Client: What surface does this nanobody cover on its target, a KTSC domain-containing protein from Agrobacterium?

The target sequence: MIIKETDRFLKTEEEHEVYVIYWVDGVRHYYIIPKGFDGFSARRDRDNISVVDNRISKGFRLIRSSSGNDMLLHEALLEGDLLDRLLEPQDPEAVQEFKKKLELNDEKPALF

The starting nanobody: EVQLVESGGGLVQAGGSLRLSCVASGITSLRFYTAWYRQPPGNERDWVATIIAGEISYADSVKGRFTVSRDNAKNTLYLQMNSLEPEDTATYYCWDGLRQIWGQGTLVTVSS

In silico complex, binder last:
């Protein structure tokens, strides 16, 4: 999934790949990694945010709950402590480790 | 393996307060996607509250009376229950949404 973030003062637009989607009281939220960031940054679905590509990559898992506070995330985030390191970005290697796992998942080898 | 252990349940008079704890062991993102549920005697499990990505959502029946908090250093989720009523009598469960695991539960009995 790709979202577009607009700055109306600078009249700029940025596209972001989305790595987590979650709902809080019916309001959609996104986790992205902005350029130069060492971890996740949250965006709320309103104001200056729009979805420009709603396709979900392979390896994403939907977690439903009876509350309706659901989450859609890449399963690589469920391994080890990677998610914690991305949420508290004090480890600049966490982003590189995550993106490497995403590349390997998208580029499945022809032989095992 | 992630394991969840609830504690702090007991017998309390109506209008009283209790604080429940959920302690996670192992590698966990307890602060990222967790919830409290309750199961009244002879009834289905009902949603109480969710913490998702630092946002907190409550069921209407507990808003203003119950408060979720966390201690990241102790990997512990709390449920502060105030102004308890007999209808709050239930086994309270902690749930990890990312790994879809449940704790064993802790019984809360509210007497009139």
């Amino acid at each position: 999934m790709i979202i577009k973030e607009t700055d109306r003062f600078l009249k700029t637009e940025e596209e972001h790949e989305v790595y987590v989607i979650y709902w809080v009281d019916g309001v959609r939220h996104y986790y992205i990694i902005p350029k130069g960031f060492d971890g996740f940054s949250a965006r709320r679905d309103r104001d200056n945010i729009s979805v420009v590509d709603n396709r979900i990559s392979k390896g994403f898992r939907l977690i439903r709950s009876s509350s309706g506070n659901d989450m859609l995330l890449h399963e690589a985030l469920l391994e080890g402590d990677l998610l914690d390191r991305l949420l508290e970005p004090q480890d600049p290697e966490a982003v590189q480790e995550f993106k490497k796992k995403l590349e390997l998942n998208d580029e499945k080898p022809a032989l095992f | 393996e992630v394991q969840l252990v609830e504690s702090g349940g007991g017998l309390v008079q109506a209008g009283g307060s209790l604080r429940l704890s959920c302690v996670a062991s192992g590698i966990t993102s307890l602060r990222f996607y967790t919830a409290w549920y309750r199961q009244p005697p002879g009834n289905e499990r009902d949603w109480v509250a969710t913490i998702i990505a630092g946002e907190i959502s409550y069921a209407d029946s507990v808003k203003g009376r119950f408060t979720v908090s966390r201690d990241n250093a102790k990997n512990t989720l709390y449920l502060q229950m105030n102004s308890l009523e007999p209808e709050d009598t239930a086994t309270y469960y902690c749930w990890d949404g990312l790994r879809q695991i449940w704790g064993q539960g802790t019984l809360v009995t509210v007497s009139s």

Consultant: It covers strands bearing target Y22, V24, Y31, I63, N69 and M71, and extends to helical L78, L83, D84 and L87. Acidic target D25 and E88 lie in loops. All structures and binding changes here come from computation, not experiment. Each round mutates the parent sequence, meaning the best design so far.

Client: What happens with E55F and S57Y in the binder's CDR2?

Consultant: The variant is predicted to bind more weakly. In the parent sequence, E55 rests against target V24 and S57 hydrogen-bonds to target D25. The variant has no reliable pose, so its contacts are unknown, but two aromatic rings may suit this partly polar edge poorly.

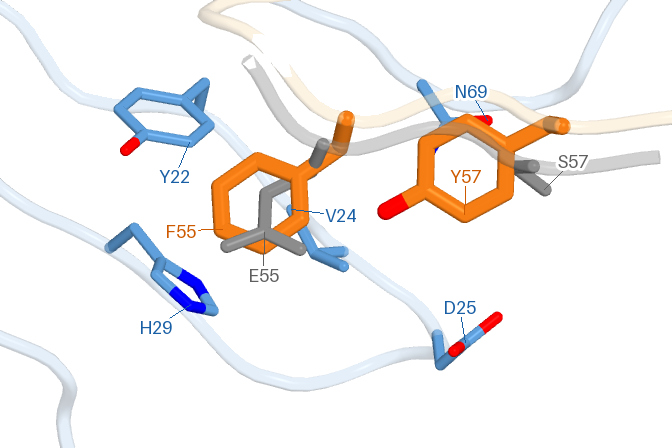
E55F and S57Y beside target V24, D25 and H29, with old side chains gray, new ones orange and target residues blue. The close-ups each come from a single predicted structure, whose polar contacts are dashed; only those that persist from model to model count as bonds in the text.

Client: And I52V alone, in the same loop?

Consultant: It is predicted to weaken binding greatly. Binder I52 nestles against target Y22, V24 and M71. Valine is only one carbon smaller, yet the binder can no longer be placed with confidence, suggesting that this hydrophobic patch needs isoleucine's reach.

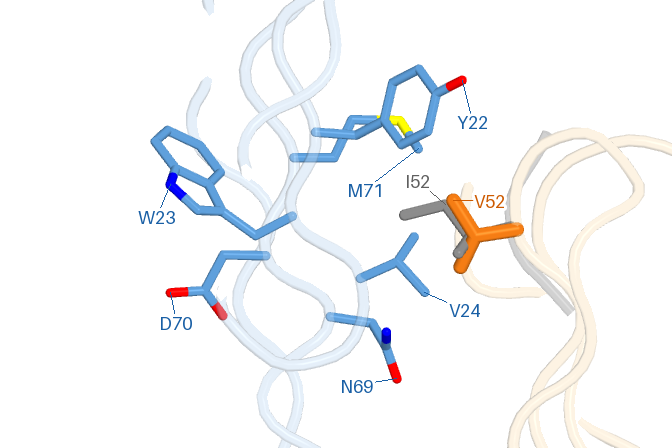
I52V among target Y22, V24 and M71.

Client: What about I52N with S57R?

Consultant: The modelled interface deteriorates sharply, leaving no dependable pose. Asparagine puts a polar amide at that hydrophobic patch. Arginine could complement target D25 in charge, but is much longer than serine. Either mutation could be responsible.

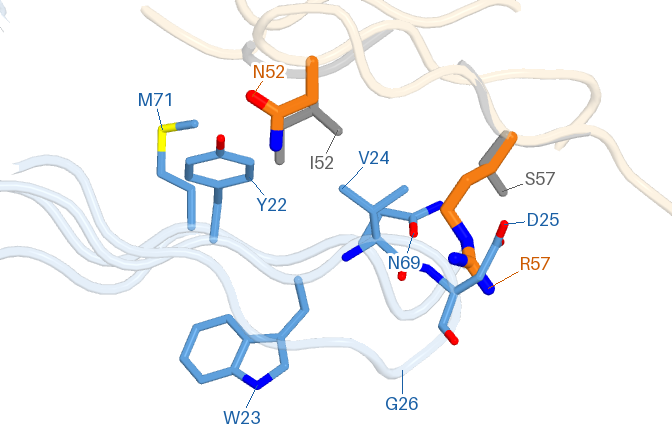
I52N and S57R overlaid on the earlier pose, near target Y22, V24, D25 and M71.

Client: How do I27N in CDR1 and Q100M in CDR3 fare?

Consultant: They are predicted to diminish binding substantially. Binder I27 lies against target G80, while Q100 only grazes target I63. The new arrangement is uncertain, and such modest contacts do not readily explain so large a loss.

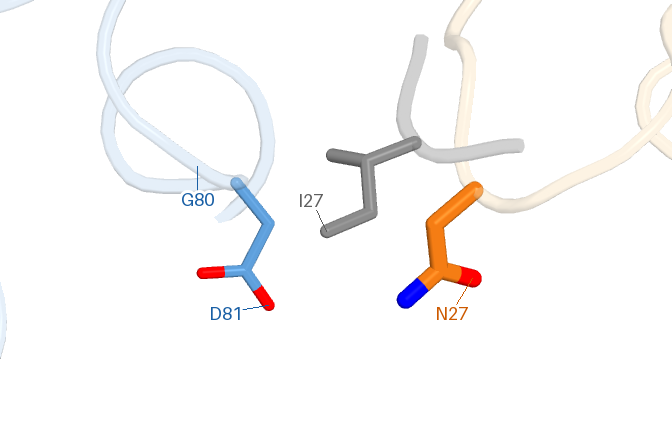
I27N beside target G80 and D81.

Client: And F32P with G97S, again in CDR1 and CDR3?

Consultant: The pair is predicted to weaken binding. Binder F32 sits among target Y31, M71, L83 and L87, and G97 brushes target I63. No convincing pose emerges; proline may both underfill that hydrophobic site and distort the loop.

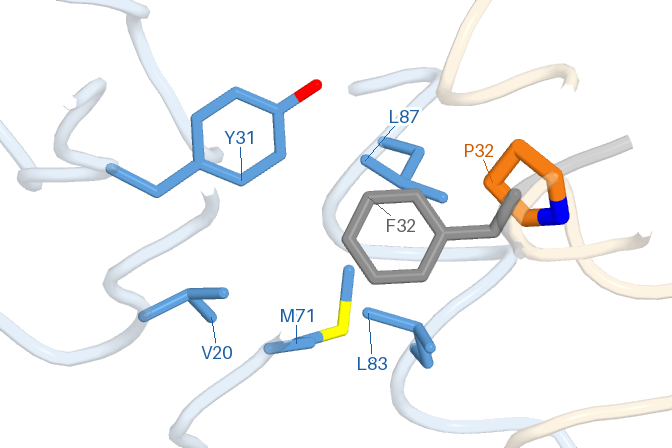
F32P overlaid on the earlier pose, among target Y31, M71, L83 and L87.

Client: What do Y33L in CDR1 and G97L do?

Consultant: This variant is predicted to bind far more weakly. Binder Y33 lies against target I63 and M71 and hydrogen-bonds to the target's N69 backbone. The new contacts are unresolved, but leucine has neither ring nor hydroxyl, and could cause crowding where it replaces glycine.

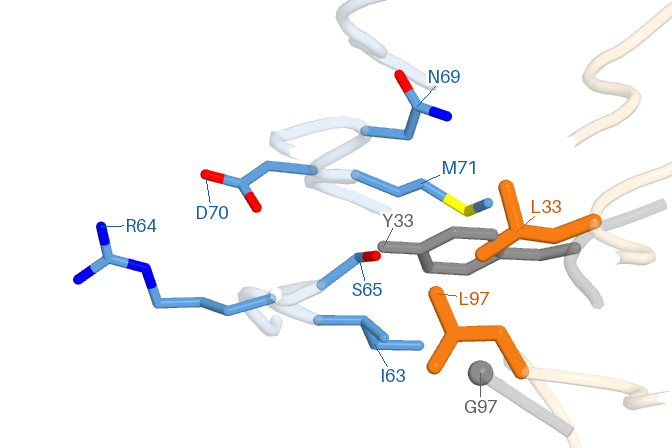
Y33L and G97L near target I63, N69 and M71.

Client: Suppose Y33H comes with A53E in CDR2?

Consultant: The modelled interface deteriorates severely, with no trustworthy placement. Histidine is smaller and more polar than tyrosine, so may cover target I63 and M71 poorly. Binder A53 sits against target Y22 and Y31, where glutamate might be too long.

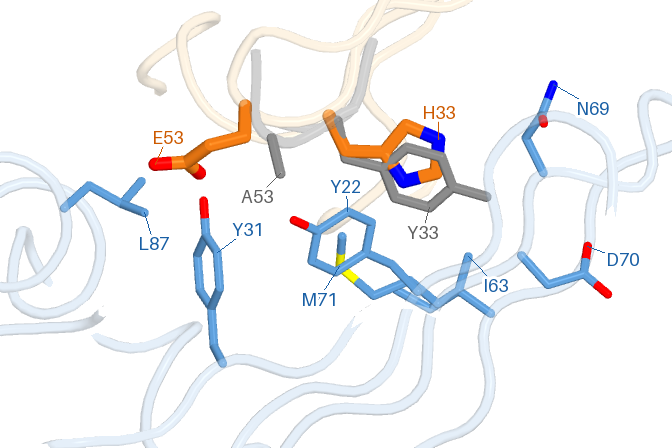
Y33H and A53E overlaid on the earlier pose, with target Y22, Y31, I63 and M71.

Client: What about Y33S by itself?

Consultant: It is predicted to diminish binding greatly, and here position 33 alone is responsible. The pose is uncertain, but serine presumably cannot span target I63 and M71 or carry its hydroxyl as far as tyrosine does.

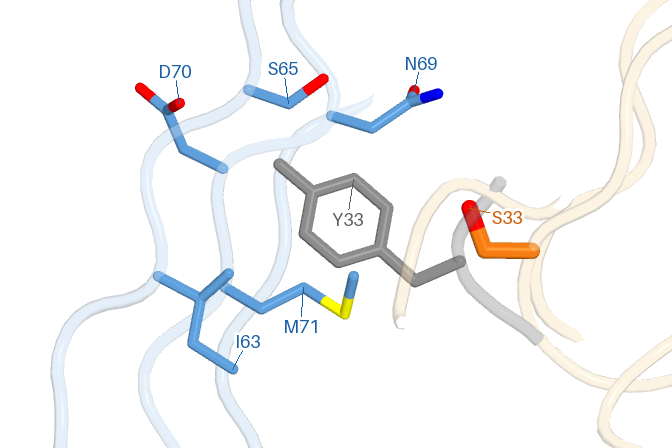
Y33S near target I63, N69 and M71.

Client: And F32Y?

Consultant: Predicted binding is essentially unchanged, so the parent sequence stays. Tyrosine keeps target L83 and L87, gives up target Y31 and M71, and hydrogen-bonds to target D84. Binder S29 loses its own bond to that aspartate, so gains and losses may cancel.

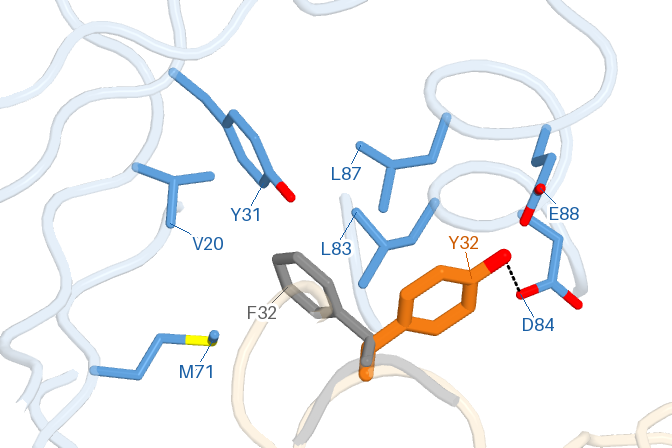
F32Y among target Y31, M71, L83, D84 and L87.

Client: What comes of A53L with L98G in CDR3?

Consultant: They are predicted to weaken binding markedly, and no pose is reliable. Glycine removes the side chain that meets target L78, while leucine adds bulk beside target Y22 and Y31. This round cannot separate the effects.

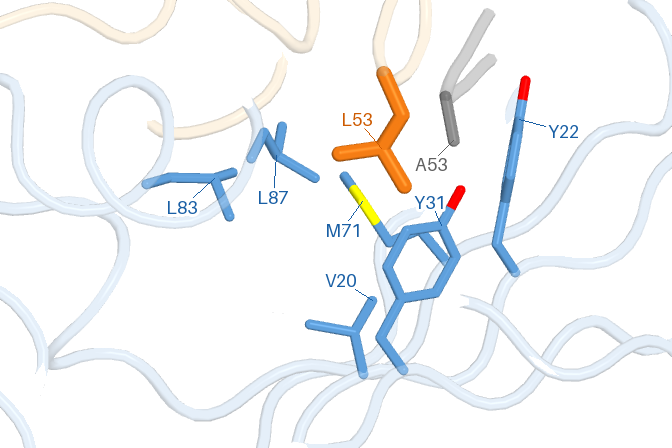
A53L near target Y22, Y31 and M71.

Client: How about G97S and R99G, both in CDR3?

Consultant: The variant is predicted to bind much more weakly. Binder G97 only skims target I63, as R99 does target L78 and G80, so contacts explain little. Moving a glycine might reshape the loop, though there is no firm pose to show it.

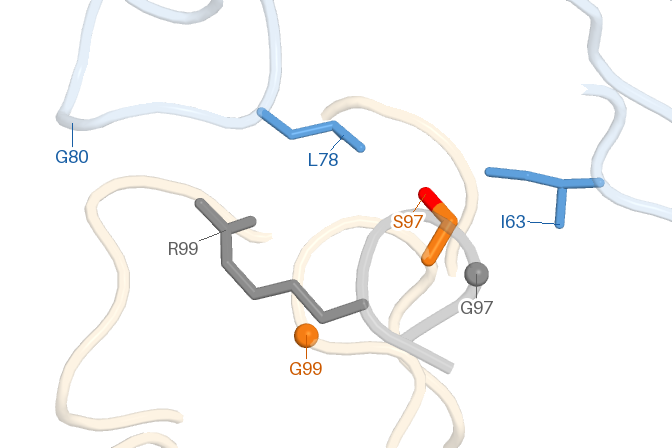
G97S and R99G overlaid on the earlier pose, near target I63, L78 and G80.

Client: And R31V in CDR1 with R99E?

Consultant: The modelled interface deteriorates greatly, and the binder's placement becomes unclear. Valine cannot keep R31's salt bridge to target E88. Together the mutations also make the binder more negative, which may be unfavorable near an acidic surface.

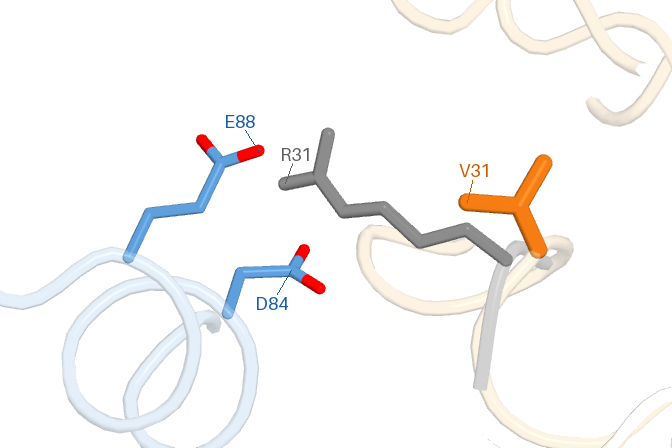
R31V overlaid on the earlier pose, beside target D84 and E88.

Client: What does G54I do in CDR2?

Consultant: It is predicted to strengthen binding, and joins the parent sequence. Neither residue makes steady contact with the target, so the effect may be indirect, through loop shape. Binder R31 gains a hydrogen bond to the target's E88 backbone and E55 meets target H29, while A53 loses target Y31.

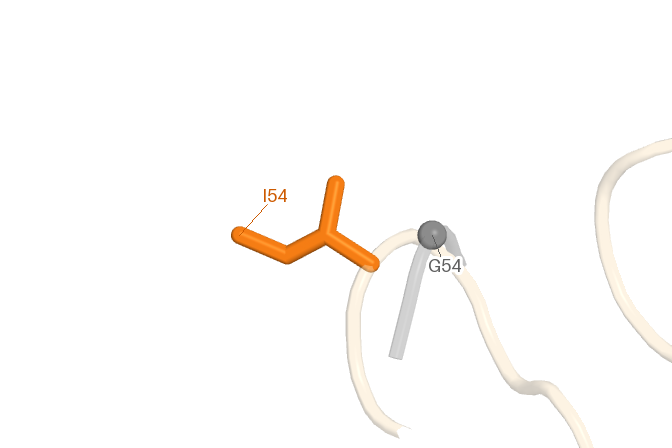
G54I, with no target residue close enough to draw.

Client: From there, what about T28Q and F32I in CDR1?

Consultant: This design is predicted to bind more tightly, and both carry forward. Binder T28 touches target D81 and hydrogen-bonds to target D84; Q28 touches both and bonds instead to the target's G80 backbone. I32 keeps target Y31, M71, L83 and L87, shedding a contact F32 has here with target V20, so a ring seems unnecessary.

Elsewhere, Y33 gains target D70, A53 regains target Y31, and I52 trades target V24 for M71. R31 loses its backbone bond, and T50 leaves target N69. Neither mutation can take sole credit.

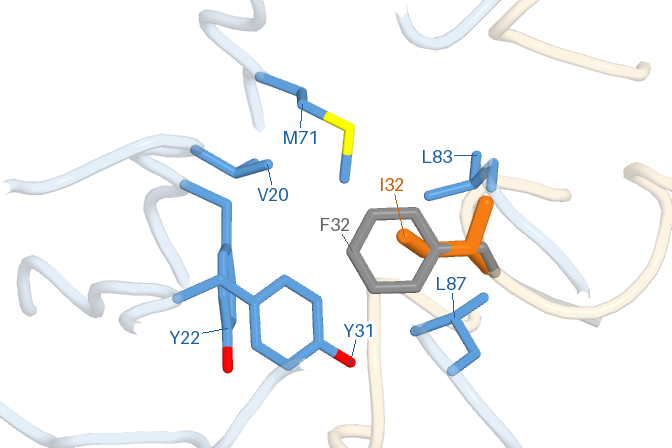
F32I among target V20, Y31, M71, L83 and L87.

Client: How does Y33N with R99Y turn out?

Consultant: It is predicted to diminish binding sharply, with no credible pose. Binder Y33 now covers target I63, D70 and M71, whereas R99 scarcely reaches target L78. Given Y33S, losing the ring at 33 is the likelier cause.

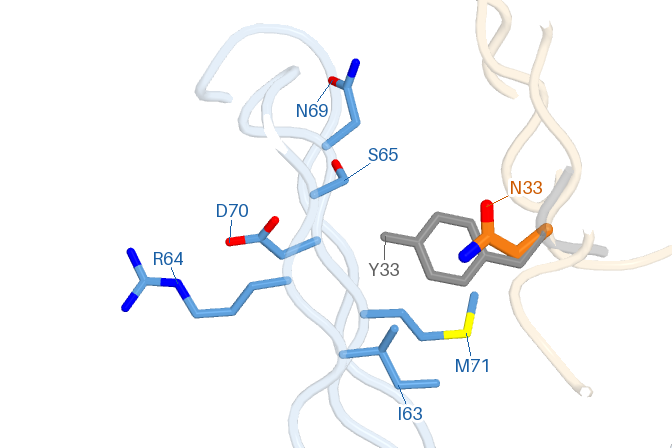
Y33N overlaid on the earlier pose, near target I63, N69, D70 and M71.

Client: And I32F together with S57G?

Consultant: The variant is predicted to bind far more weakly. F32 keeps isoleucine's partners and adds target Y22, but G57 loses serine's hydrogen bond to target D25 and merely grazes target V24. Packing shifts elsewhere: I52 regains target V24, for example, while Y33 loses target D70 and A53 loses target Y31. Since earlier parent sequences tolerate F32, S57G is a plausible cause, though it is not isolated.

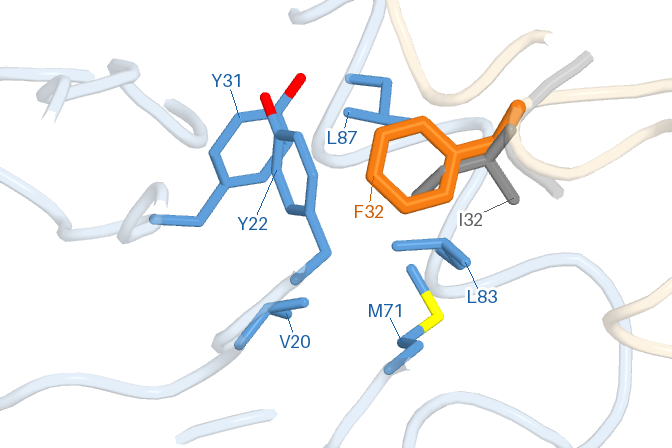
I32F among target Y22, Y31, M71, L83 and L87.

Client: What about Y33F with R99K?

Consultant: The modelled interface improves, and both enter the parent sequence. F33 gives up the hydrogen bond to target N69 but lies against target I63, S65, N69, D70 and M71, suggesting the ring matters more than the hydroxyl. K99 lacks even arginine's faint contact with target L78. Binder Q28 gains hydrogen bonds to the target backbone at L77 and L82, I27 meets target D81, and R31 loses its salt bridge. The benefit could come from either mutation.

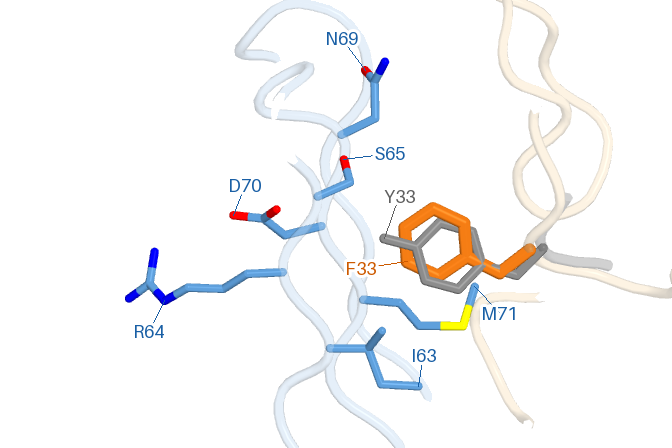
Y33F near target I63, S65, N69, D70 and M71.

Client: And A53D in CDR2?

Consultant: It is predicted to boost binding, and is kept. Alanine simply touches target Y22 and Y31; aspartate preserves that packing and hydrogen-bonds to both. Its short carboxylate side chain seems well placed for their hydroxyls. Glutamate may overreach, although its round also includes Y33H. Meanwhile T50 regains target N69 and L98 meets target L83, while I27 leaves target D81 and Q28 loses its bonds to target L77 and G80.

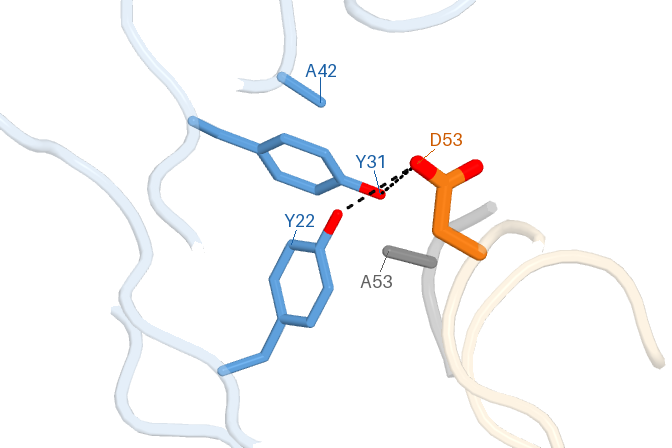
A53D beside target Y22, Y31 and A42.

Client: Which design is best overall?

Consultant: The one carrying T28Q, F32I, Y33F, A53D, G54I and R99K, which is predicted to bind far more tightly than the start, with a confidently modelled interface.

Its sequence: EVQLVESGGGLVQAGGSLRLSCVASGIQSLRIFTAWYRQPPGNERDWVATIIDIEISYADSVKGRFTVSRDNAKNTLYLQMNSLEPEDTATYYCWDGLKQIWGQGTLVTVSS

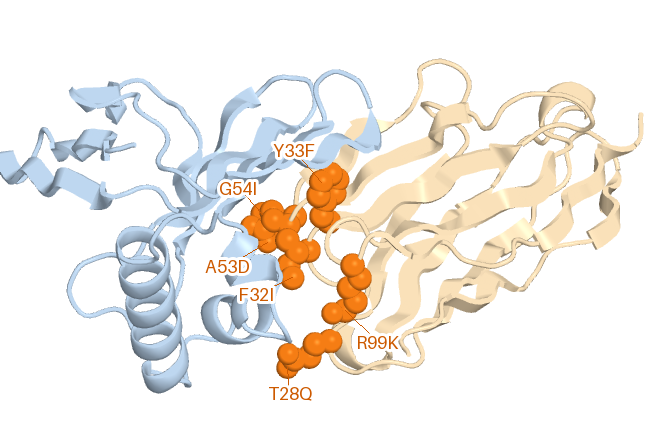
The whole final complex, target pale blue and binder pale orange, with side chains that differ from the start as orange spheres.

Client: So what does this target want from a binder?

Consultant: The predictions favor a hydrophobic center: a six-membered aromatic ring at binder position 33 over target I63 and M71, isoleucine at 52 against target Y22 and V24, a sizable hydrophobe at 32 by target L87, and leucine at 98 by target L78 and L83.

Around it, they favor short polar partners, with D53 bonding to target Y22 and Y31, and S57 to target D25 and N69. The final model also has R31's salt bridge to target E88 restored, Q28 against target D84, and binder Y37, T50 and W95 around target S65. Isoleucine at binder position 54 appears to help indirectly.

They argue most directly against shortening binder I52 or replacing the ring at 33 with a small side chain. More tentatively, because these mutations come in pairs, they disfavor proline at 32, replacing S57, removing the L98 side chain, and making the binder more negative at 31 and 99.